User: An arginine on my target, the transcriptional regulator CtsR, meets both the backbone and an acidic side chain of a 90-residue minibinder.

Target: MANIADIIEEYIKARLNRSNSGTIIFRRSELAEKFQCVPSQINYVLSTRFSCNRGYIVETRRGGGGFVRIIRMTLEESEDIIDIICEKVGSGISFKDSISIIRYLYEEEVITKREAHLMEVIIELTTAGSGSEETDAGRAVLLKAMLMVLLRHKK

Starting binder: QDEEGLEELLEKFRDALDELEDLIEDGDSPEGILFFFVEVFEGFVENGDPKDDDEDLELDRELLEALFDYAEENDDDGEDIMELIREVLQ

Predicted structure:
Amino acid sequence: MANIADIIEEYIKARLNRSNSGTIIFRRSELAEKFQCVPSQINYVLSTRFSCNRGYIVETRRGGGGFVRIIRMTLEESEDIIDIICEKVGSGISFKDSISIIRYLYEEEVITKREAHLMEVIIELTTAGSGSEETDAGRAVLLKAMLMVLLRHKK
Amino acid sequence: QDEEGLEELLEKFRDALDELEDLIEDGDSPEGILFFFVEVFEGFVENGDPKDDDEDLELDRELLEALFDYAEENDDDGEDIMELIREVLQ
């Protein structure tokens, strides 16, 4: 029923919630052994469930013994959040990642349901929804512009 | 049909339509269309009736779909986008 990726995700989230700093460090091999899976499954979970667009920073070190650091971003520093979102949206973002950022902001009560809906529809229509030709670059520009409108409107 | 809603929306964004026309004349119509939708978005937010009713959200989608269909049909010929938008307004 629940797949292994969901189980790993919930375990990592539970550890992040118990962390005072919102940061955890682990070895990929330890997690793979714990869940009786291959290391590529851990990499899949990290890349799909703990991306910057979902409010996480994942650092890996090639020569650091397989350690991974995951940092949960906070929304209490609005200027830092704007910089993180704009930097992580960057010069290009996938459709799925853009939707994930919007829904994350809604769940963190940064934006309202109507605001999230409007942004999702506009991105869907202009970059993917009624066609498949929109580029990651145009989506990134559009998303950043709309988020700046919202943040300006709040203050 | 909700053409009256579309006309009201386009009236609210006349400044954005003028800016879109300028971008089309400069040959940057794809970017102009994207920023046109940013101005549409801002208009919805500024007239912010904080409705979470599913019927109001569906109306928002229908209006945005109509605007997109109009703009997409003219994406390859930027000078026609503004003319077609004005025809919808009438």

How do they fit together?

Advisor: That is target Arg114, beside a hydrophobic helical surface covered by binder helices 2 and 3. All structures here are computed, so every binding effect is a prediction. Substitutions are always in the binder, and the residues they touch are the target's. Each step starts from the incumbent, the best design so far.

User: What does Phe37Arg/Leu64Phe do? Phe37 touches Thr126, and Leu64 touches Val121 and Ile122.

Advisor: It is predicted to bind far worse, with no reliable pose. Charge and extra bulk probably fit this largely nonpolar surface poorly.

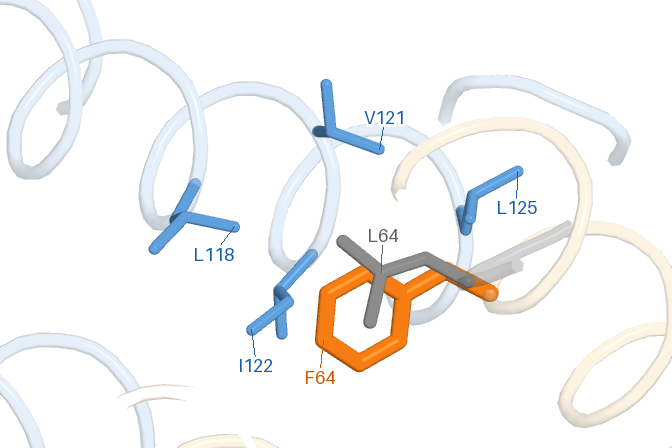
Leu64Phe overlaid on the earlier pose near target Val121 and Ile122, with the old side chain gray, the new orange and target residues blue. These views use one predicted model apiece and draw its polar contacts as dashes; the text follows the consensus of the predictions, so the two can differ.

User: And Asp49Pro/Phe68His? Loop residue Asp49 makes a backbone hydrogen bond to Arg114; Phe68 covers Leu125 and Thr126.

Advisor: This pair is predicted to bind better and becomes the incumbent. Proline keeps the bond, while histidine rests on Leu125 and hydrogen-bonds to its backbone, perhaps outweighing binder Asp54's lost salt bridge to Lys113.

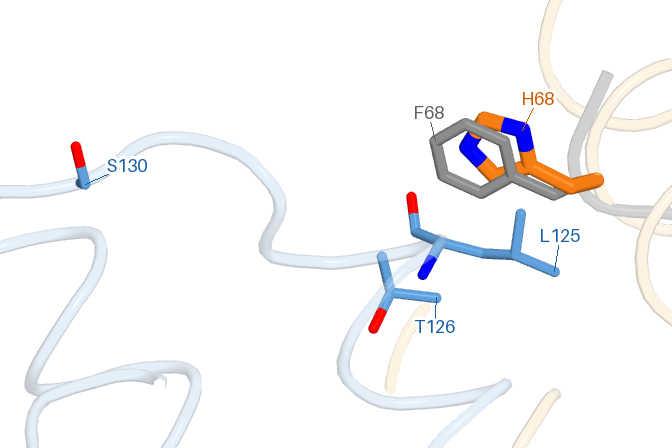
Phe68His beside target Leu125 and Thr126.

User: What about Val38Gln/Phe41Met/Glu42Gly/Phe44Tyr? Val38 touches Ala145; Phe41 nestles among Leu118, Met119, Ile122, Met146, Val149 and Leu150; Glu42 meets Val149, Arg152 and His153; Phe44 touches Leu118.

Advisor: Predicted binding is far worse, and placement is uncertain. Helix 2 may suffer from both altered packing and glycine's flexibility.

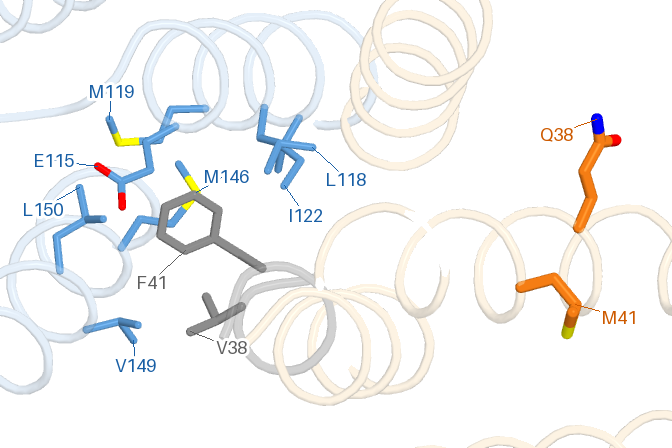
Phe41Met and Val38Gln overlaid on the earlier pose near target Met119 and Met146.

User: Leu23Ala/Ile24Lys/Pro30Gln/Glu42Gln? Only Glu42 has steady contacts, including a salt bridge to Arg152.

Advisor: The variant is predicted to bind better, so all four stay. Gln30 bonds to Thr126's backbone, Ala23 touches target Arg61, Lys24 has no steady partner, and Gln42 keeps only Val149. Binder Asp54 regains its bridge. The added contacts may help, but no substitution is isolated.

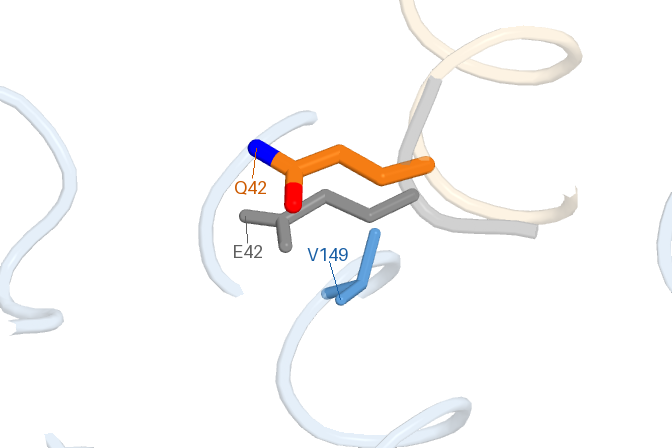
Glu42Gln near target Val149, with the old binder overlaid on the new pose.

User: How does Asp28Pro/Leu34Asn/Phe41Tyr/Leu57Ile fare? Asp28 pairs with target Arg61, Leu34 touches Thr126 and Gly138, Phe41 fills its pocket, and Leu57 meets Lys113, Arg114 and His117.

Advisor: It is predicted to bind much worse and finds no dependable pose. Putting polar groups at packing positions is a plausible cause.

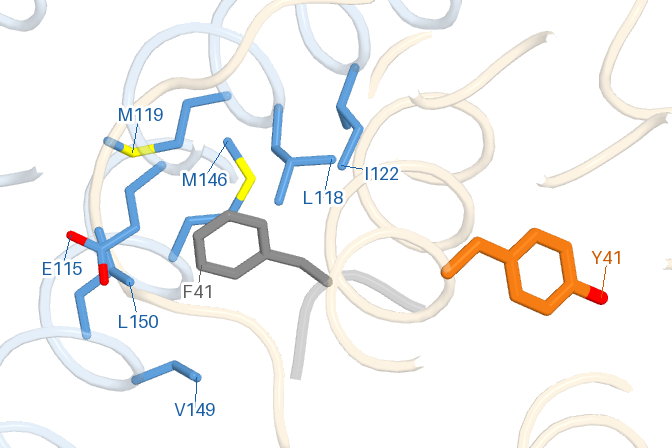
Phe41Tyr overlaid on the earlier pose near target Met119 and Leu150.

User: Glu31Tyr/Pro49Arg? Glu31 touches target Arg61, and Pro49 bonds to Arg114.

Advisor: Modelled binding is worse. Arg49 keeps the backbone bond, but Tyr31 only grazes Glu134, Ala137, Gly138 and Val141. The pose shifts, bringing binder Leu20 onto Val141 and breaking Gln30's bond, which may explain the decline.

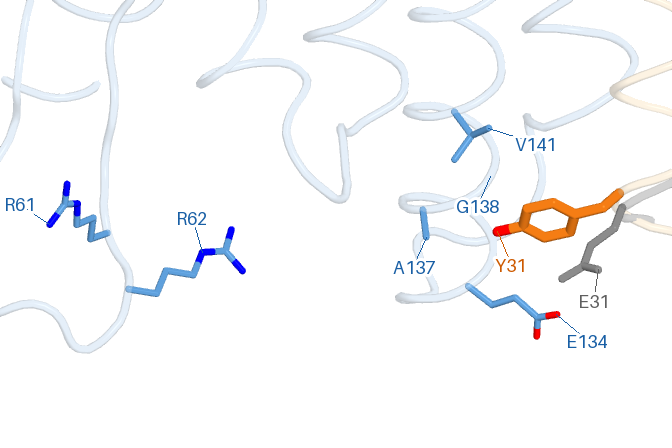
Glu31Tyr with target Arg61, Glu134 and Val141.

User: And Ala23Met/Phe35Arg? Ala23 touches target Arg61; Phe35 lies against target Glu59, Phe67 and Arg69.

Advisor: It is predicted to bind about equally well, so the incumbent stays. Neither new residue holds a contact, while binder Val45 gains Val149 and a backbone bond to His153. The patch under Phe35 seems dispensable.

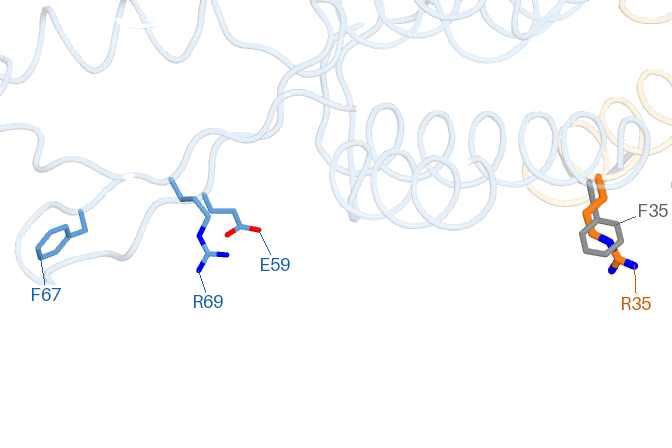
Phe35Arg with target Glu59, Phe67 and Arg69.

User: Asp26Trp/Asp28Glu/Phe44Arg/Glu46Asp? Asp26 brushes target Arg61 and Gly65, Asp28 pairs with that arginine, Phe44 touches Leu118, and Glu46 skims His153.

Advisor: Much worse binding is predicted, with no settled pose. Arginine may be unwelcome beside nonpolar Leu118 and positive Arg114.

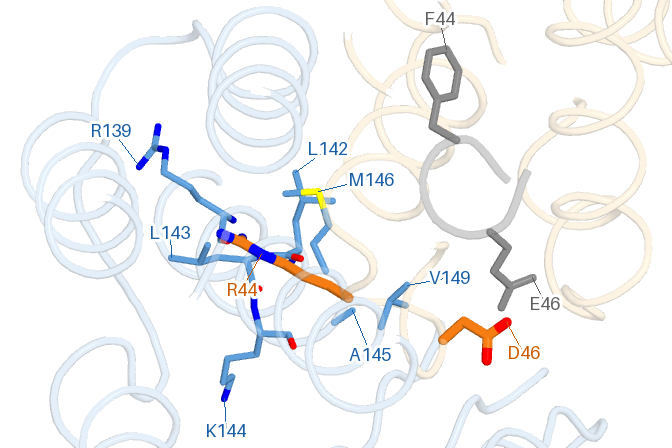
Phe44Arg and Glu46Asp overlaid on the earlier pose, with target Met146 and Val149.

User: What of Glu19Gln/Phe35Asn/Phe41Arg? Glu19 pairs with target Arg27, and both phenylalanines sit as before.

Advisor: This step is predicted to bind far worse, without a credible pose. Burying a charge in Phe41's hydrophobic pocket is the likeliest problem.

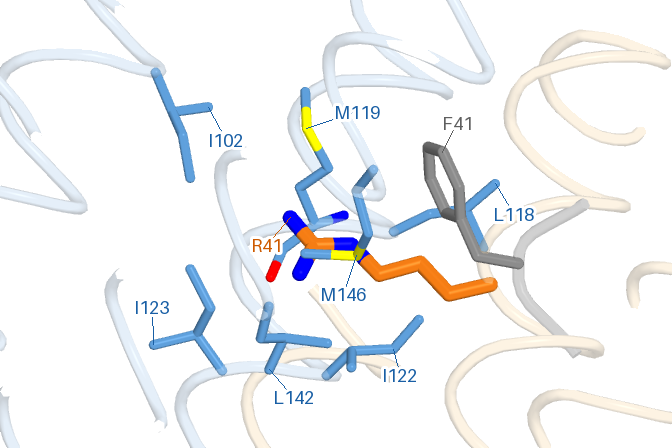
Phe41Arg overlaid on the earlier pose near target Met119, Ile122 and Met146.

User: Asp26Ser/Asp60Trp? Asp26 makes only glancing contacts, while Asp60 bridges to Arg114 and touches Leu118.

Advisor: The pair is predicted to bind far worse, and docking is uncertain. Tryptophan cannot keep the salt bridge and may crowd the site.

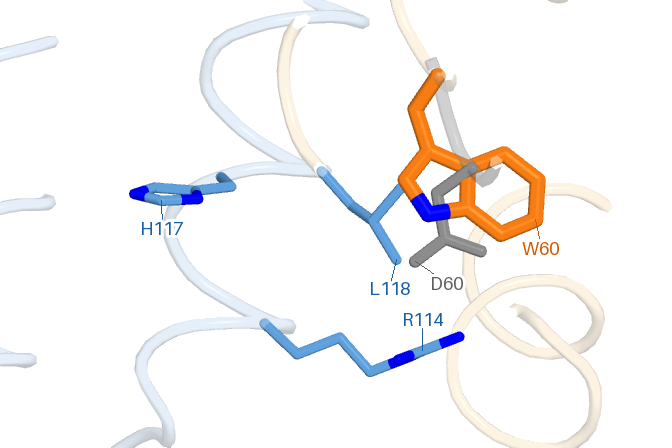
Asp60Trp with target Arg114, His117 and Leu118.

User: How about Phe35Tyr/Phe37Tyr/Phe41Tyr/Arg61Tyr? Phe35 and Phe41 keep their partners, Phe37 touches Ile122 and Thr126, and binder Arg61 touches Val121 and pairs with Glu124.

Advisor: Predicted binding is much worse, with no trustworthy pose. Buried hydroxyls or the missing salt bridge could be responsible.

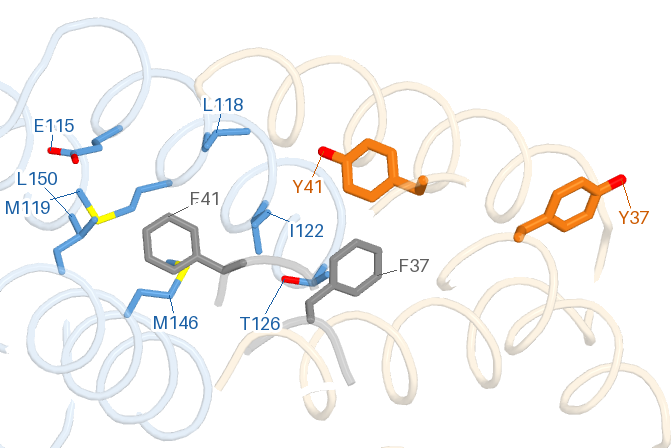
Phe41Tyr and Phe37Tyr overlaid on the earlier pose near target Ile122 and Thr126.

User: And Phe35Arg/Phe41Met, at the Phe67 patch and the hydrophobic pocket?

Advisor: It is predicted to bind far worse and has no reliable placement. Since Phe35Arg is tolerated alongside Ala23Met, suspicion falls on Phe41Met. The pocket seems to need the ring's shape as well as its hydrophobicity.

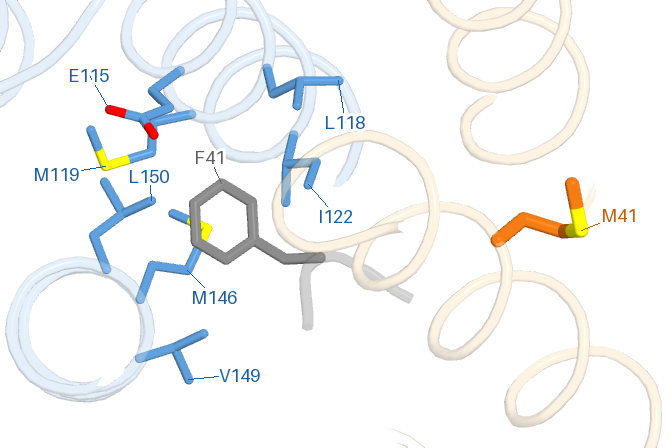
Phe41Met overlaid on the earlier pose near target Leu118, Met119 and Met146.

User: Phe37Val/Pro49Glu/Asp54Pro/Leu57Ile? Phe37 covers Ile122 and Thr126; the others gather around Lys113, Arg114 and His117.

Advisor: Far worse binding is expected, and no clear pose emerges. Valine may leave a gap, while proline removes Asp54's salt bridge and could distort helix 3.

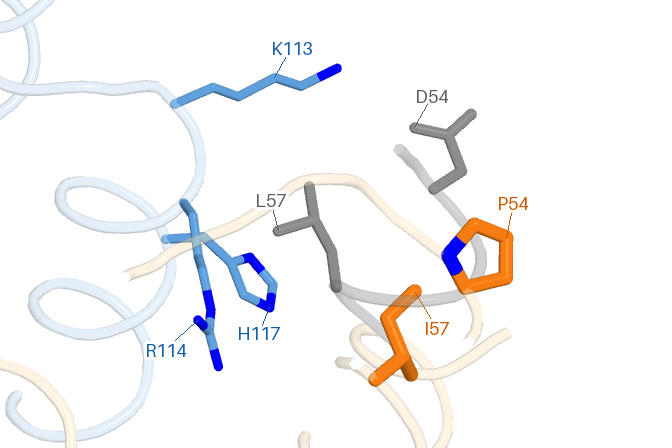
Leu57Ile and Asp54Pro overlaid on the earlier pose near target Lys113, Arg114 and His117.

User: What about Phe35Tyr/Phe37Tyr/Glu39Lys/Gln42Lys? The rings sit as before, Glu39 pairs with target Arg69, and Gln42 touches Val149.

Advisor: It is predicted to bind worse. Tyr37 and Lys42 retain their partners, but Tyr35 and Lys39 have none. Binder Gln30's bond and Leu34's contact with Gly138 also disappear, and these losses probably add up.

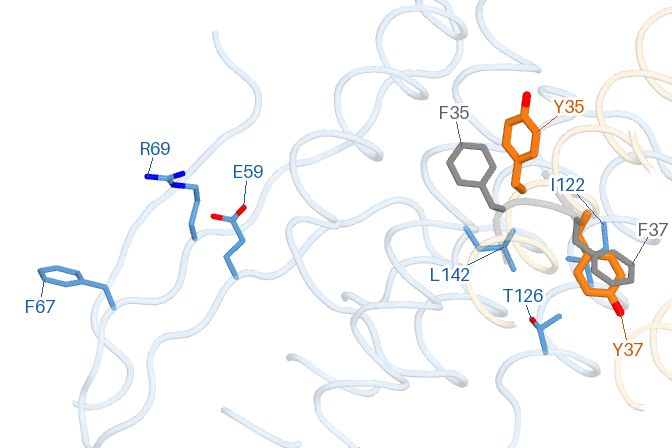
Phe37Tyr and Phe35Tyr with target Phe67, Ile122 and Thr126.

User: Phe35Lys/Phe44Val/Leu59Arg? Phe35 lies on the Phe67 patch, Phe44 touches Leu118, and Leu59 has no steady partner.

Advisor: This set is predicted to bind better and becomes the incumbent. Val44 touches Arg114 and Leu118; Lys35 and Arg59 hold no contacts. Binder Phe41 and Val45 reach Glu115, although Phe41 loses Ile122, Leu34 loses Gly138 and Gln30 loses its bond. The smaller valine may let helix 2 reseat.

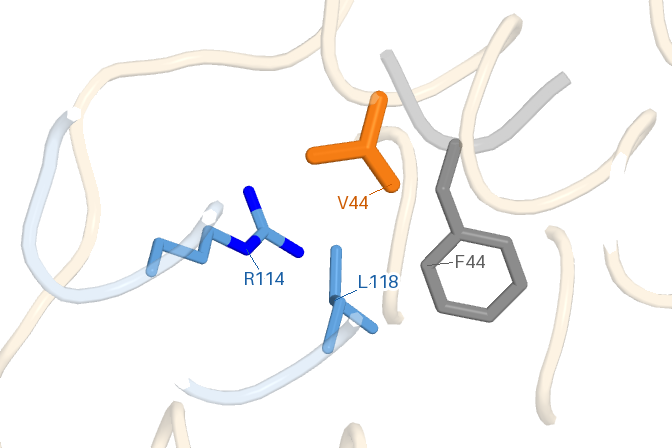
Phe44Val beside target Arg114 and Leu118.

User: And Gln42Phe/Pro49Met/Arg61Ile/Glu65Asp? Gln42 meets Val149, Pro49 meets Arg114, binder Arg61 meets Val121 and Glu124, and Glu65 meets Leu125.

Advisor: Modelled binding is far worse, with the pose unresolved. Losing the Glu124 salt bridge and shortening the reach toward Leu125 may both contribute.

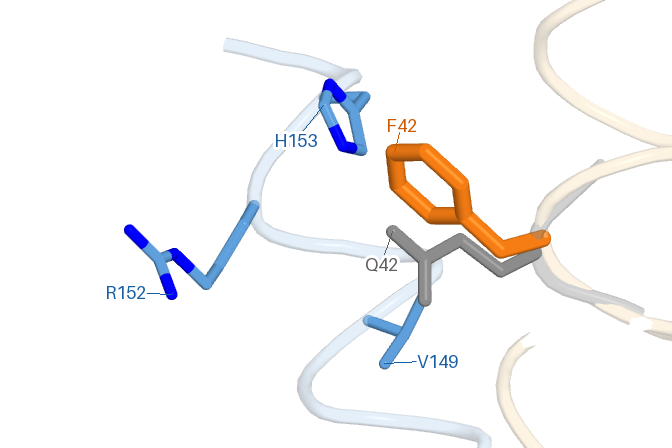
Gln42Phe with target Val149, Arg152 and His153.

User: Asp18Leu/Val88Leu? Asp18 has no steady contact; Val88, in helix 4, makes a backbone bond to Arg114.

Advisor: Better binding is predicted, and both carry forward. Leu88 keeps the bond and Leu18 has no partner, while binder Gln30, Leu34 and Phe41 recover their lost contacts. The substituted residues' own contacts do not explain the gain.

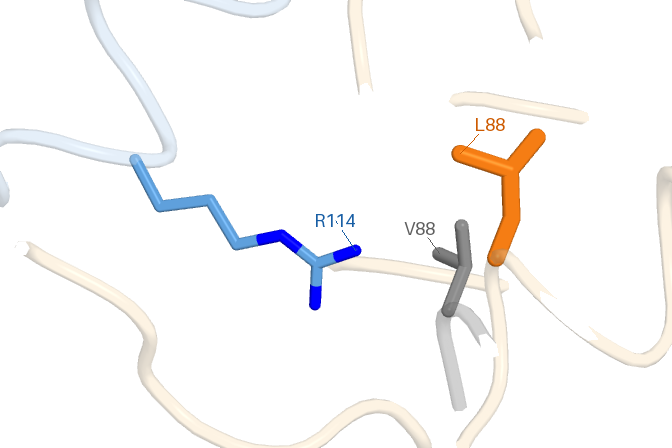
Val88Leu beside target Arg114.

User: What does Gln30Ile/Leu34Gln/Asp60Asn/Glu65Trp do? Gln30 bonds to Thr126; Leu34 touches Thr126, Gly138 and Leu142; Asp60 bridges to Arg114; Glu65 touches Leu125.

Advisor: It is predicted to bind much worse, lacking a convincing pose. It probably sacrifices a hydrogen bond, nonpolar packing and a salt bridge together.

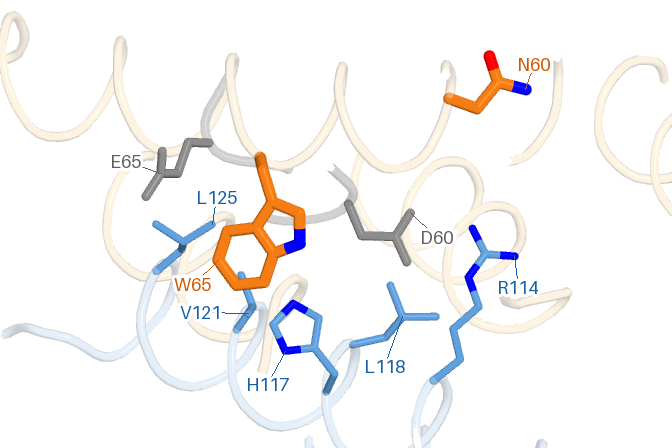
Asp60Asn and Glu65Trp overlaid on the earlier pose near target Arg114 and Leu125.

User: Which design is best overall?

Advisor: The incumbent, which is predicted to bind far better than the start, carries Asp18Leu/Leu23Ala/Ile24Lys/Pro30Gln/Phe35Lys/Glu42Gln/Phe44Val/Asp49Pro/Leu59Arg/Phe68His/Val88Leu.

Its sequence: QDEEGLEELLEKFRDALLELEDAKEDGDSQEGILKFFVEVFQGVVENGPPKDDDEDLERDRELLEALHDYAEENDDDGEDIMELIRELLQ

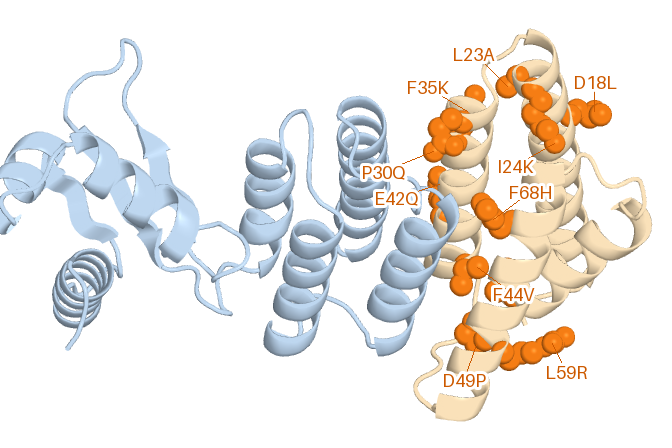
The final complex, with the target pale blue, the binder pale orange and side chains that differ from the start as orange spheres.

User: What does this target want from a binder?

Advisor: The predictions favor a hydrophobic center, with binder Phe41 in the pocket around target Met119 and Met146, flanked by binder Leu34, Phe37, Val38, Val44, Val45, Leu57 and Leu64. At the rim, they favor an acid at binder position 60 for Arg114, a base at 61 for Glu124, and hydrogen-bonding side chains at 30 and 68 for the backbone of Thr126 and Leu125. Binder positions 35 and 44 need no aromatic ring.

They disfavor methionine, tyrosine or arginine at 41, polar groups in the center, and removal of the salt bridges at 60 and 61. Because every step combines substitutions, these individual preferences remain inferences.